# Nanobody design against a Faecalibacterium sorbose PTS IIB component

## The starting design

The target is the PTS system sorbose subfamily IIB component from Faecalibacterium, possibly one domain of a longer protein. IIB components pass a phosphoryl group to the sugar a bacterium is importing. The binder is a nanobody, numbered here sequentially along the chain.

Target sequence: MIALLRIDERLIHGQVATSWSKALDIDTIVCASDEAAQNPLKKKMLLIAAPPGKKTHVRSVDEVIGLLQDPRAERMKIFLLTDNPKDALKLVSALGLKNVNLGNYHNRKAEHTASVSMYVQLDRDDLGALKEISERVADAYVQSLPSTEKTSLKAFVAAAEKAEWK

Starting binder sequence: QVQLVETGGGLVQAGGSLRLSCAASGNTSNIFAMGWYRQAPGKQRELVAAILGPDYTKYADSVQGRFTISRDNAKNAVYLQMNSLTPEDTAVYFCNAKVGTLETADEEEDYWGQGTQVTVSS

Predicted structure:
Amino acid sequence: MIALLRIDERLIHGQVATSWSKALDIDTIVCASDEAAQNPLKKKMLLIAAPPGKKTHVRSVDEVIGLLQDPRAERMKIFLLTDNPKDALKLVSALGLKNVNLGNYHNRKAEHTASVSMYVQLDRDDLGALKEISERVADAYVQSLPSTEKTSLKAFVAAAEKAEWK
Amino acid sequence: QVQLVETGGGLVQAGGSLRLSCAASGNTSNIFAMGWYRQAPGKQRELVAAILGPDYTKYADSVQGRFTISRDNAKNAVYLQMNSLTPEDTAVYFCNAKVGTLETADEEEDYWGQGTQVTVSS
Repeated sequence: MIALLRIDERLIHGQVATSWSKALDIDTIVCASDEAAQNPLKKKMLLIAAPPGKKTHVRSVDEVIGLLQDPRAERMKIFLLTDNPKDALKLVSALGLKNVNLGNYHNRKAEHTASVSMYVQLDRDDLGALKEISERVADAYVQSLPSTEKTSLKAFVAAAEKAEWK
Repeated sequence: QVQLVETGGGLVQAGGSLRLSCAASGNTSNIFAMGWYRQAPGKQRELVAAILGPDYTKYADSVQGRFTISRDNAKNAVYLQMNSLTPEDTAVYFCNAKVGTLETADEEEDYWGQGTQVTVSS
């Protein structure tokens, strides 16, 4: 069972990974990232950063979709992570996910972006993906840590549409 | 621990069809994906088609609509039906199997067949 899909540009890091793993009572962490899967150093760093005692996987997005269709995954408590909104939409669409969290994401490559919060900077394609997620997923929200303020993704997308786009 | 044997390659006229077969043997219980890649002379190996789950298949843009991948789980076999072939489809075609499960620690296991030649004449 997939407890949560989180969008986090750093995937697995420090207190964030530990706090969410405990709050969700998970046994397995799955990172879906083509970049991380192809980079042996990044993959090794992510596996080392994982909370102790959690089975941790770093695979391409397509491989994650394949692995999660195995019936044995239903008995597992899975924390699913990806590093960008476009891949999150692909995961939502392929797996029918019910819970999506936007944590941290900064688009540093695009010419025209909006800094909607100190943790989230989007281009128009990112916003389009998040809007579609907010329409498909019943429980979609923005939250950095389990102890912090929770904002619905719909409200966040509406704010982003009104933000200054530079 | 997984062996892959391709069959069905050969020479065919443009516009023709071929069907490739790949059988997996050995420790096949954790194969979660099977597919076909191809490599033309002087080119990088590229994905042609893959089955990654019961409802999840992927095709290269260049073969979409012409090629169909299917799988026989009882035989641990995968098939590639190739229709409307053109000389640009000429390549060595390799079977691939991806082995893994979420129940154990992460590991990278890809297995490859020896390849089968497909030649499409004009």

Everything below is computed, not measured: each complex is a predicted structure, and binding is judged from how well its interface scores.

In the starting model, all three CDRs touch the target. In CDR1, Phe32 packs against target residues Glu63 and Leu67, while Asn30 hydrogen-bonds to Arg72. In CDR2, Leu52, Tyr56 and Lys58 gather around the target's Asp62, and Pro54 rests on Gln69. CDR3 supplies the rest: Lys98 pairs with Glu63, Glu103 with Arg72 and Arg75, and Asp106 with Lys43 and Arg59. Leu102 sits among Val30, His57, Leu67, Leu68 and Met76. The site is thus a greasy patch ringed by charge.

Each design below mutates the incumbent, meaning the best design so far.

## His for Leu52, Tyr for Thr101, Gln for Glu103

This design places histidine at Leu52 in CDR2, and tyrosine at Thr101 and glutamine at Glu103 in CDR3. From what the model says, the trio likely enhances binding, and it becomes the incumbent.

His52 still packs on the target's Asp62. Thr101 only grazes the surface, whereas Tyr101 packs on Arg72. Glu103 gives up its salt bridges to Arg72 and Arg75; Gln103 instead packs on Met76, and its backbone hydrogen-bonds to Lys55. The backbone bond from Thr104 to His57 is lost. A flat aromatic ring suits an arginine side chain, which may help, but the three mutations cannot be separated here.

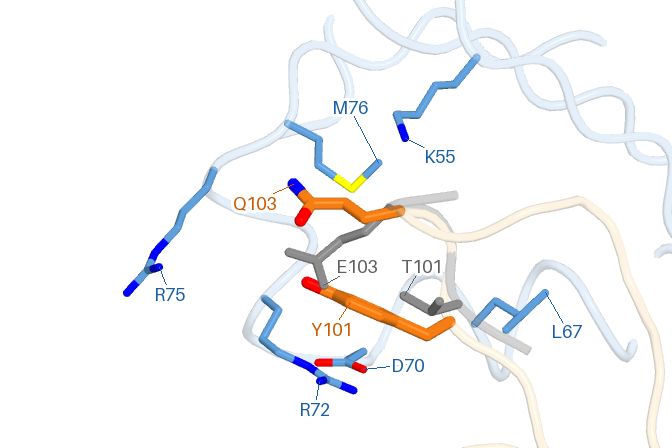
Tyrosine in place of Thr101 and glutamine in place of Glu103, near target residues Lys55, Leu67, Asp70, Arg72, Arg75 and Met76; old side chains are gray, new ones orange and the target's blue. Each close-up shows one of several predicted models, with close polar atoms joined by dashes; the discussion ignores those that don't recur across predictions.

## Tyr for His52

Tyrosine in place of His52 in CDR2, against the target: strongly favorable, as predicted. Tyr52 is carried forward.

His52 packs on the target's Asp62 alone. Tyr52 keeps that contact and adds Glu63. The larger aromatic side chain probably covers more of this helix surface, and as the only mutation it takes the whole predicted gain.

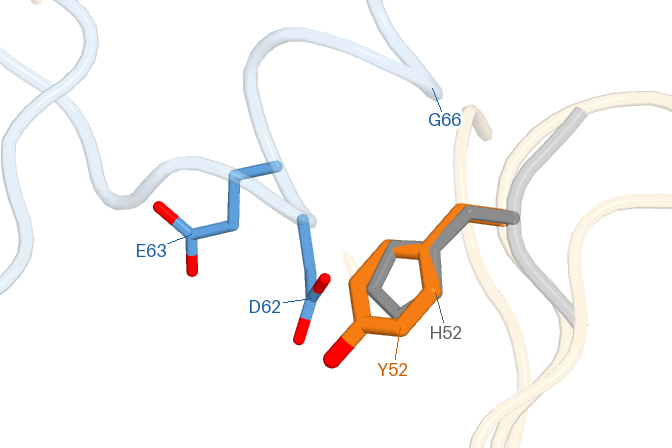
Tyrosine in place of His52, near target residues Asp62, Glu63 and Gly66.

## Arg for Phe32, Asn for Tyr52, Tyr for Gly53

This design puts arginine at Phe32 in CDR1, with asparagine at Tyr52 and tyrosine at Gly53 in CDR2. Predicted binding change for the three together: a large decrease. The incumbent stays.

In the incumbent, Phe32 packs on the target's Glu63, Gly66 and Leu67, Tyr52 covers Asp62 and Glu63, and Gly53 lightly touches Gly66 and Gln69. The new model does not place the binder reliably, so no replacement contacts can be read. Losing two aromatic side chains at once is a likely contributor, though no single mutation can be blamed.

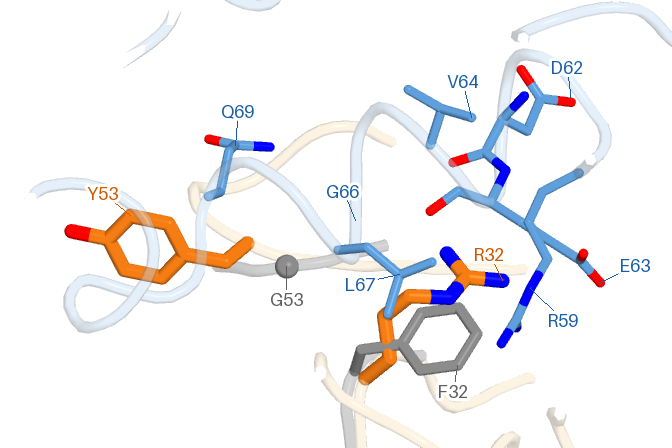
Arginine in place of Phe32 and tyrosine in place of Gly53, laid onto the earlier design's pose, near target residues Arg59, Asp62, Glu63, Val64, Gly66, Leu67 and Gln69.

## His for Lys98, Asp for Glu107

Both mutations are in CDR3: histidine in place of Lys98 and aspartate in place of Glu107. Predicted binding after the pair is much reduced, tentatively, and neither is kept.

Lys98 forms a salt bridge with the target's Glu63; His98 manages only a hydrogen bond to it. The backbone bond from residue 107 to Arg59 disappears. Tyr101 gains contacts with Leu67 and Lys58 packs on Asp62, but these do not compensate. Histidine is mostly uncharged at neutral pH, so weaker pairing with Glu63 may matter, with the share of Asp107 unknown.

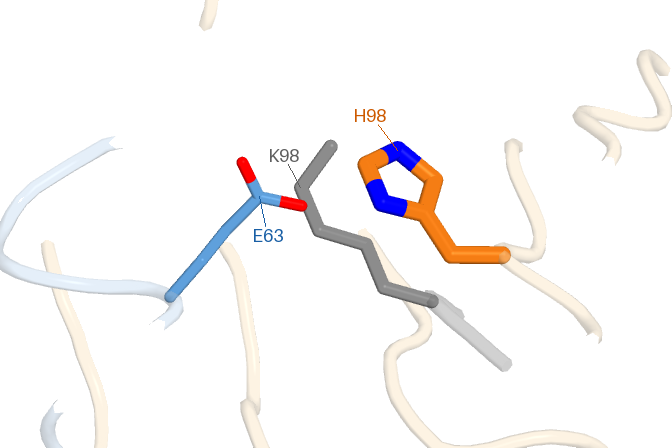
Histidine in place of Lys98, near target residue Glu63.

## Asn for Gly53

Here asparagine replaces Gly53 in CDR2. From what the model says, this single mutation likely diminishes binding, and by a wide margin. Gly53 stays.

Gly53 merely brushes the target's Gly66 and Gln69, while Asn53 packs on Gln69. That gain comes with a loss next door, as Tyr56 no longer packs on Ile65 or Ala94. The added bulk may disturb how CDR2 settles.

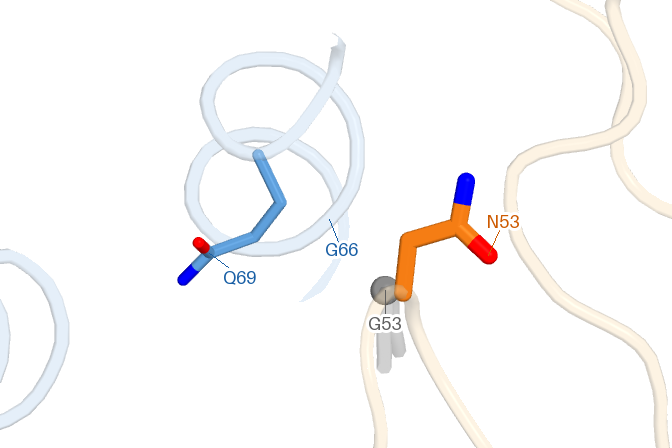
Asparagine in place of Gly53, near target residues Gly66 and Gln69.

## Ile for Pro54

Isoleucine in place of Pro54 in CDR2, against the target: no clear effect in the prediction. The incumbent keeps Pro54.

Both residues pack on the target's Gln69. With Ile54, the backbone at 54 also hydrogen-bonds to Gln69, and neighboring Asp55 bonds to it through both backbone and side chain. The contacts do not explain why these extra bonds bring no predicted gain.

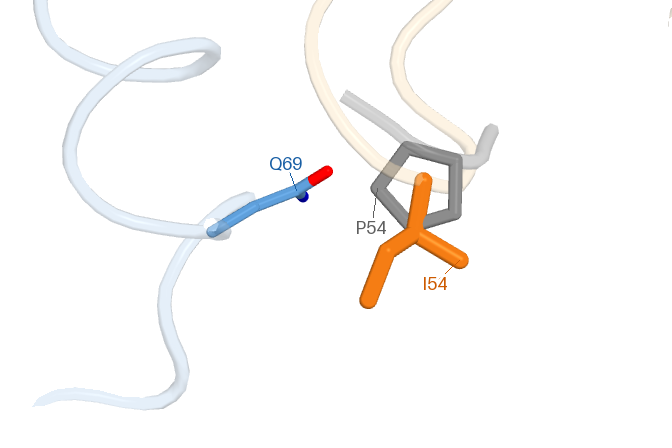
Isoleucine in place of Pro54, near target residue Gln69.

## Asp for Ala105

This design places aspartate at Ala105 in CDR3. Predicted binding change: about none, so Ala105 remains.

Ala105 makes only slight contact with the target's His57. Asp105 forms a salt bridge with Lys55, a sensible match of opposite charges. Both partners must shed water to pair, which may cancel the benefit.

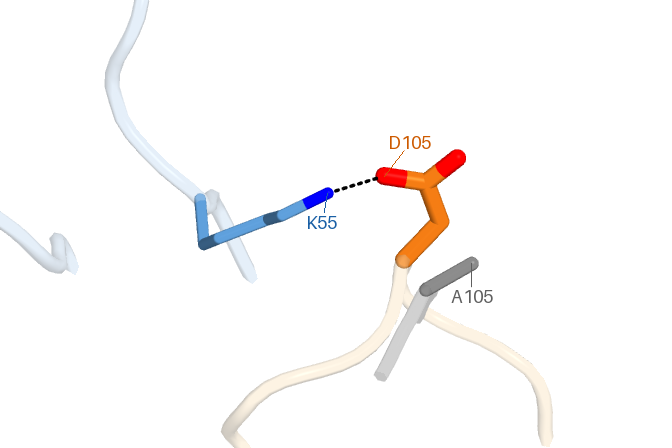
Aspartate in place of Ala105, near target residue Lys55.

## Asn for Ser29, Asp for Asn30, Leu for Tyr56

Two mutations fall in CDR1, asparagine at Ser29 and aspartate at Asn30, and one in CDR2, leucine at Tyr56. Predicted binding after the set is greatly reduced, tentatively, and the incumbent holds.

Before, Asn30 hydrogen-bonds to the target's Arg72, and Tyr56 bonds to Asp62 and Lys90 while packing on Asp62, Ile65 and Ala94. Ser29 hardly contributes. The new pose is too uncertain to interpret. Leucine cannot make tyrosine's side-chain hydrogen bonds, a plausible part of the loss, but the mutations are not isolated.

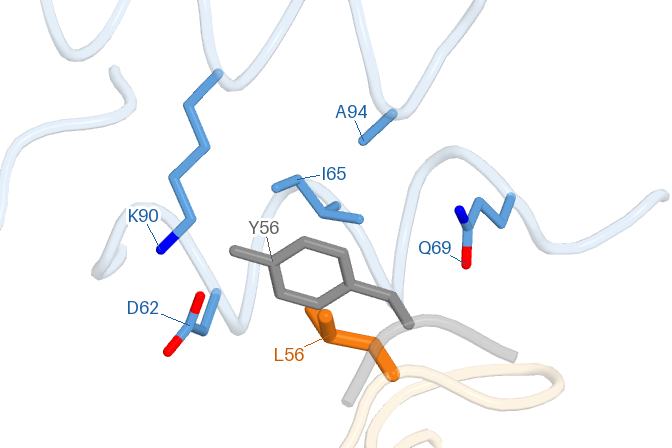
Leucine in place of Tyr56, near target residues Asp62, Ile65, Gln69, Lys90 and Ala94.

## Pro for Tyr56, Asn for Tyr101

Proline replaces Tyr56 in CDR2 and asparagine replaces Tyr101 in CDR3. From what the model says, the pair likely diminishes binding severely, and both tyrosines stay.

Pro56 keeps only the packing on the target's Ile65, and the nearby salt bridge between Lys58 and Asp62 breaks. Asn101 trades packing on Arg72 for faint contact with His57, Leu67 and Arg72. Two aromatic side chains go at once, which probably hurts, in unknown proportions.

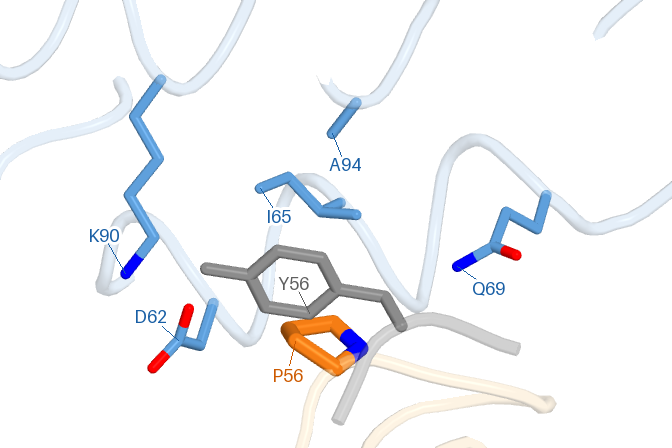
Proline in place of Tyr56, near target residues Asp62, Ile65, Gln69, Lys90 and Ala94.

## Val for Tyr52, Ala for Pro54, Leu for Tyr56

All three mutations are in CDR2: valine at Tyr52, alanine at Pro54 and leucine at Tyr56. Against the target, the set is strongly unfavorable, as predicted. None is adopted.

The incumbent's residues here cover the target's Asp62 and Glu63 (Tyr52), Gln69 (Pro54), and Asp62, Ile65 and Ala94 (Tyr56). With the smaller side chains, the model finds no dependable placement. Valine and leucine are greasy but lack tyrosine's ring and hydroxyl, a likely handicap beside acidic residues.

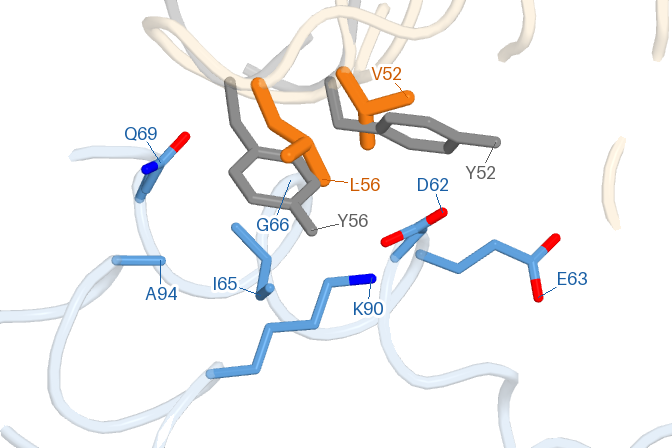
Leucine in place of Tyr56 and valine in place of Tyr52, near target residues Asp62, Glu63, Ile65, Gly66, Gln69, Lys90 and Ala94.

## Ile for Gly100, Glu for Tyr101, Gln for Glu107

This CDR3 design has isoleucine at Gly100, glutamate at Tyr101 and glutamine at Glu107. Predicted binding change for the trio: a large decrease. The incumbent is unchanged.

Ile100 gains packing on the target's Arg59 and Leu67. Glu101 loses Tyr101's packing on Arg72 and just touches His57, while residue 107 loses its backbone bond to Arg59. Phe32, Tyr56 and Leu102 each give up a packing contact too. Glutamate has no aromatic surface to lay against Arg72, one possible reason among several.

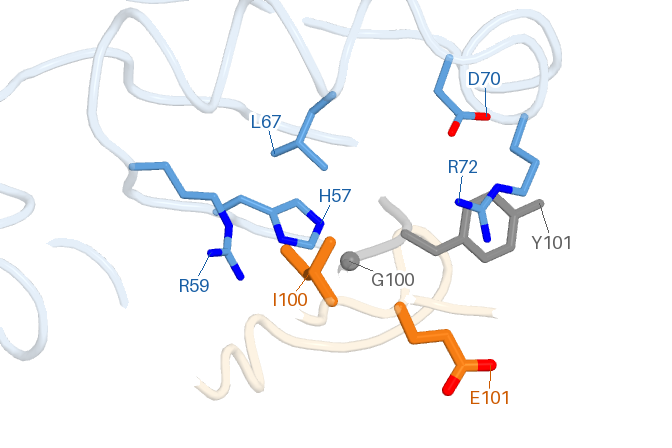
Glutamate in place of Tyr101 and isoleucine in place of Gly100, near target residues His57, Arg59, Leu67, Asp70 and Arg72.

## Trp for Gln103

Tryptophan takes the place of Gln103 in CDR3. Predicted binding after this single mutation is reduced, tentatively, so Gln103 stays.

Gln103 packs on the target's Met76, and its backbone hydrogen-bonds to Lys55. Trp103 has only loose contact with Lys55, His57, Arg72 and Met76. The side chain is probably too bulky to settle here.

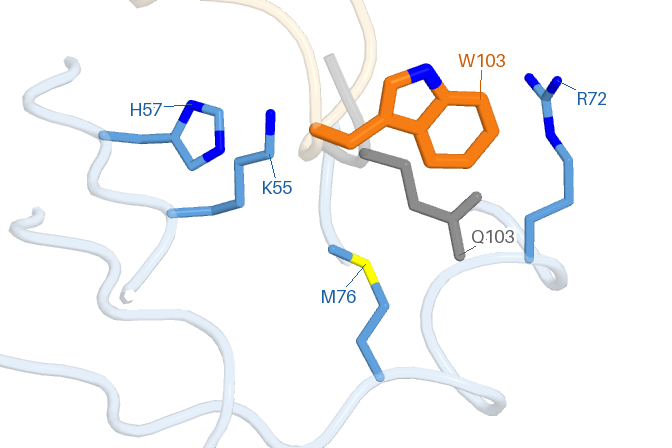
Tryptophan in place of Gln103, near target residues Lys55, His57, Arg72 and Met76.

## Ile for Pro54, Pro for Glu108

Isoleucine at Pro54 in CDR2 returns, now joined by proline at Glu108 in CDR3. From what the model says, the pair likely enhances binding, and both mutations enter the incumbent.

The hydrogen bonds from residues 54 and 55 to the target's Gln69 reappear. Glu108 has a salt bridge with Arg59 but also sits near the like-charged Glu63; Pro108 packs on Arg59 instead. Glu107 gains a salt bridge with Lys43, while Tyr56 loses its bond to Lys90. Since Ile54 alone changes little, the gain seems to need Pro108, perhaps because it removes the repulsion from Glu63.

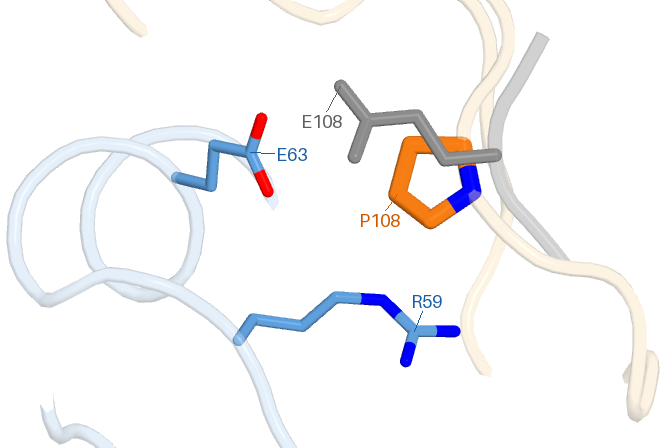
Proline in place of Glu108, near target residues Arg59 and Glu63.

## Tyr for Phe32, Leu for Tyr56

Tyrosine replaces Phe32 in CDR1 and leucine replaces Tyr56 in CDR2. Against the target, the pair is strongly unfavorable, as predicted, and is dropped.

Tyr32 keeps all of Phe32's packing and adds a hydrogen bond to the target's Glu63. Leu56 still packs on Asp62 and Ile65 but loses the hydrogen bond to Asp62 and the contact with Ala94. Asp55's bonds to Gln69 and Lys98's salt bridge with Glu63 also vanish. Leucine's lack of a polar group is the likelier weakness, though the pair leaves this open.

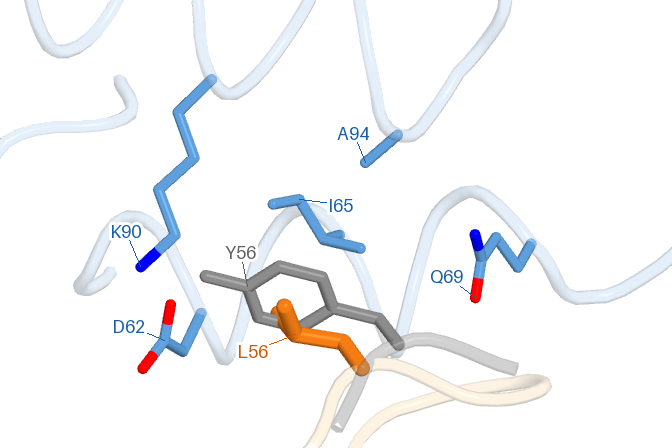
Leucine in place of Tyr56, near target residues Asp62, Ile65, Gln69, Lys90 and Ala94.

## Trp for Tyr56

Tryptophan stands in for Tyr56 in CDR2. Predicted binding change: about none, so Tyr56 remains.

Trp56 keeps the hydrogen bond to the target's Asp62 and the packing on Asp62, Ile65 and Ala94, and adds Lys90. Like tyrosine, it is aromatic and can hydrogen-bond, which probably explains the even result.

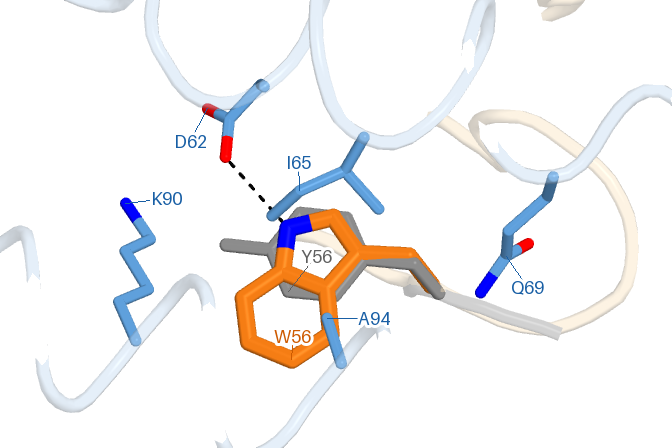
Tryptophan in place of Tyr56, near target residues Asp62, Ile65, Gln69, Lys90 and Ala94.

## His for Ser29

Histidine replaces Ser29 in CDR1. Predicted binding is essentially unchanged, tentatively, and Ser29 is retained.

Both side chains make only marginal contact with the target's Arg72. With so little at stake, a neutral result is expected.

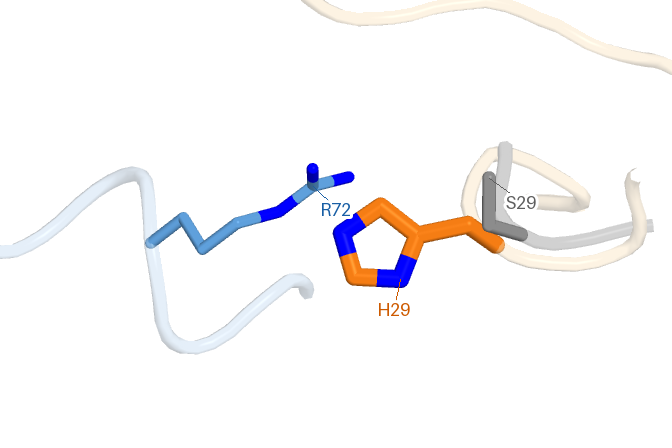
Histidine in place of Ser29, near target residue Arg72.

## Leu for Phe32, Met for Tyr52, Tyr for Pro108

This design spans all the loops: leucine at Phe32, methionine at Tyr52 and tyrosine at Pro108. From what the model says, the combination likely diminishes binding by a large margin. The incumbent stands.

Phe32 packs on the target's Glu63, Gly66 and Leu67, Tyr52 on Asp62 and Glu63, and Pro108 on Arg59. The altered binder has no trustworthy pose to compare. Leucine and methionine are greasy but not aromatic, which may be the problem, with Tyr108 an unresolved factor.

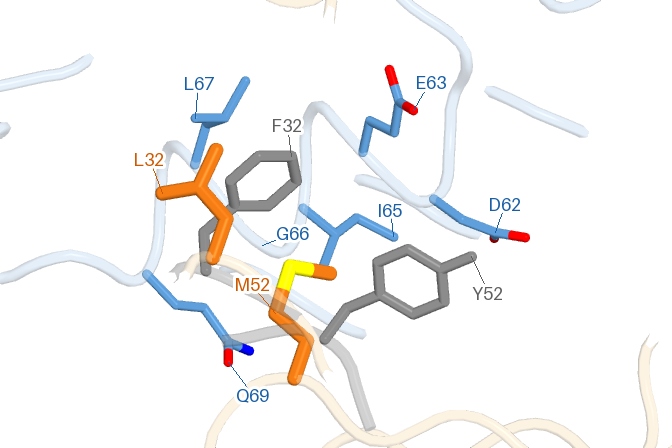
Methionine in place of Tyr52 and leucine in place of Phe32, laid onto the earlier design's pose, near target residues Asp62, Glu63, Ile65, Gly66, Leu67 and Gln69.

## Ala for Ile54, Glu for Pro108

Alanine replaces Ile54 in CDR2, and glutamate returns at Pro108 in CDR3. Against the target, the pair is unfavorable, as predicted, and is not kept.

Ala54 retains the backbone bond to the target's Gln69 but loses the packing. Glu108 finds no steady partner. Nearby, Asp55 and Asp106 lose backbone bonds to Gln69 and Arg59, and Glu107 loses its salt bridge with Lys43. Alanine's small side chain plausibly accounts for the lost packing, but not for the whole decline.

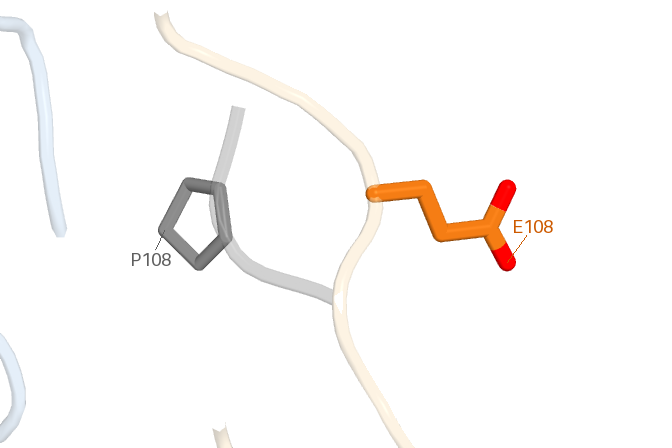
Glutamate in place of Pro108, with the old binder laid onto the new pose and no target residue close enough to be drawn.

## The best design

The overall best is the design that brings in Ile54 and Pro108. Relative to the start it carries Tyr52, Ile54, Tyr101, Gln103 and Pro108, and its predicted binding is far better.

Final binder sequence: QVQLVETGGGLVQAGGSLRLSCAASGNTSNIFAMGWYRQAPGKQRELVAAIYGIDYTKYADSVQGRFTISRDNAKNAVYLQMNSLTPEDTAVYFCNAKVGYLQTADEPEDYWGQGTQVTVSS

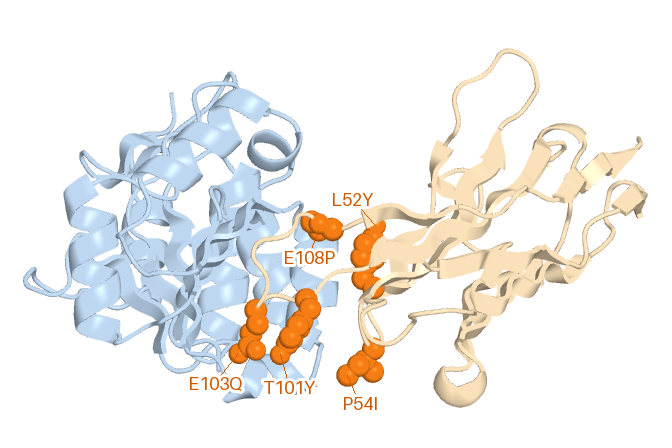
The whole final complex, with the target in pale blue, the binder in pale orange and the side chains that differ from the start as orange spheres.

## What this target wants from a binder

The predictions favor aromatic side chains over the target's Asp62–Ala94 surface. Tyr52 has the clearest support, since it improves on histidine by itself. At 56, tyrosine and tryptophan do equally well, while every design with leucine or proline there does far worse, always alongside other mutations. Phe32 looks worth keeping, though its replacements are likewise never tested alone.

Charge should match its surroundings. Lys58 faces Asp62, Lys98 faces Glu63, and Glu107 faces Lys43 and Arg59. The evidence for keeping Lys98 and Glu107 comes only from combined mutations. At 108, proline is favored over glutamate, but again only in pairs.

Elsewhere, fit matters more than extra contacts. Gly53 should stay small, as asparagine alone is costly. Gln103 is preferred to tryptophan, and Tyr101 is a reasonable partner for Arg72. Position 54 accepts proline or isoleucine, with alanine doubtful. Positions 29 and 105 tolerate the single changes tried, so they offer freedom but little expected gain.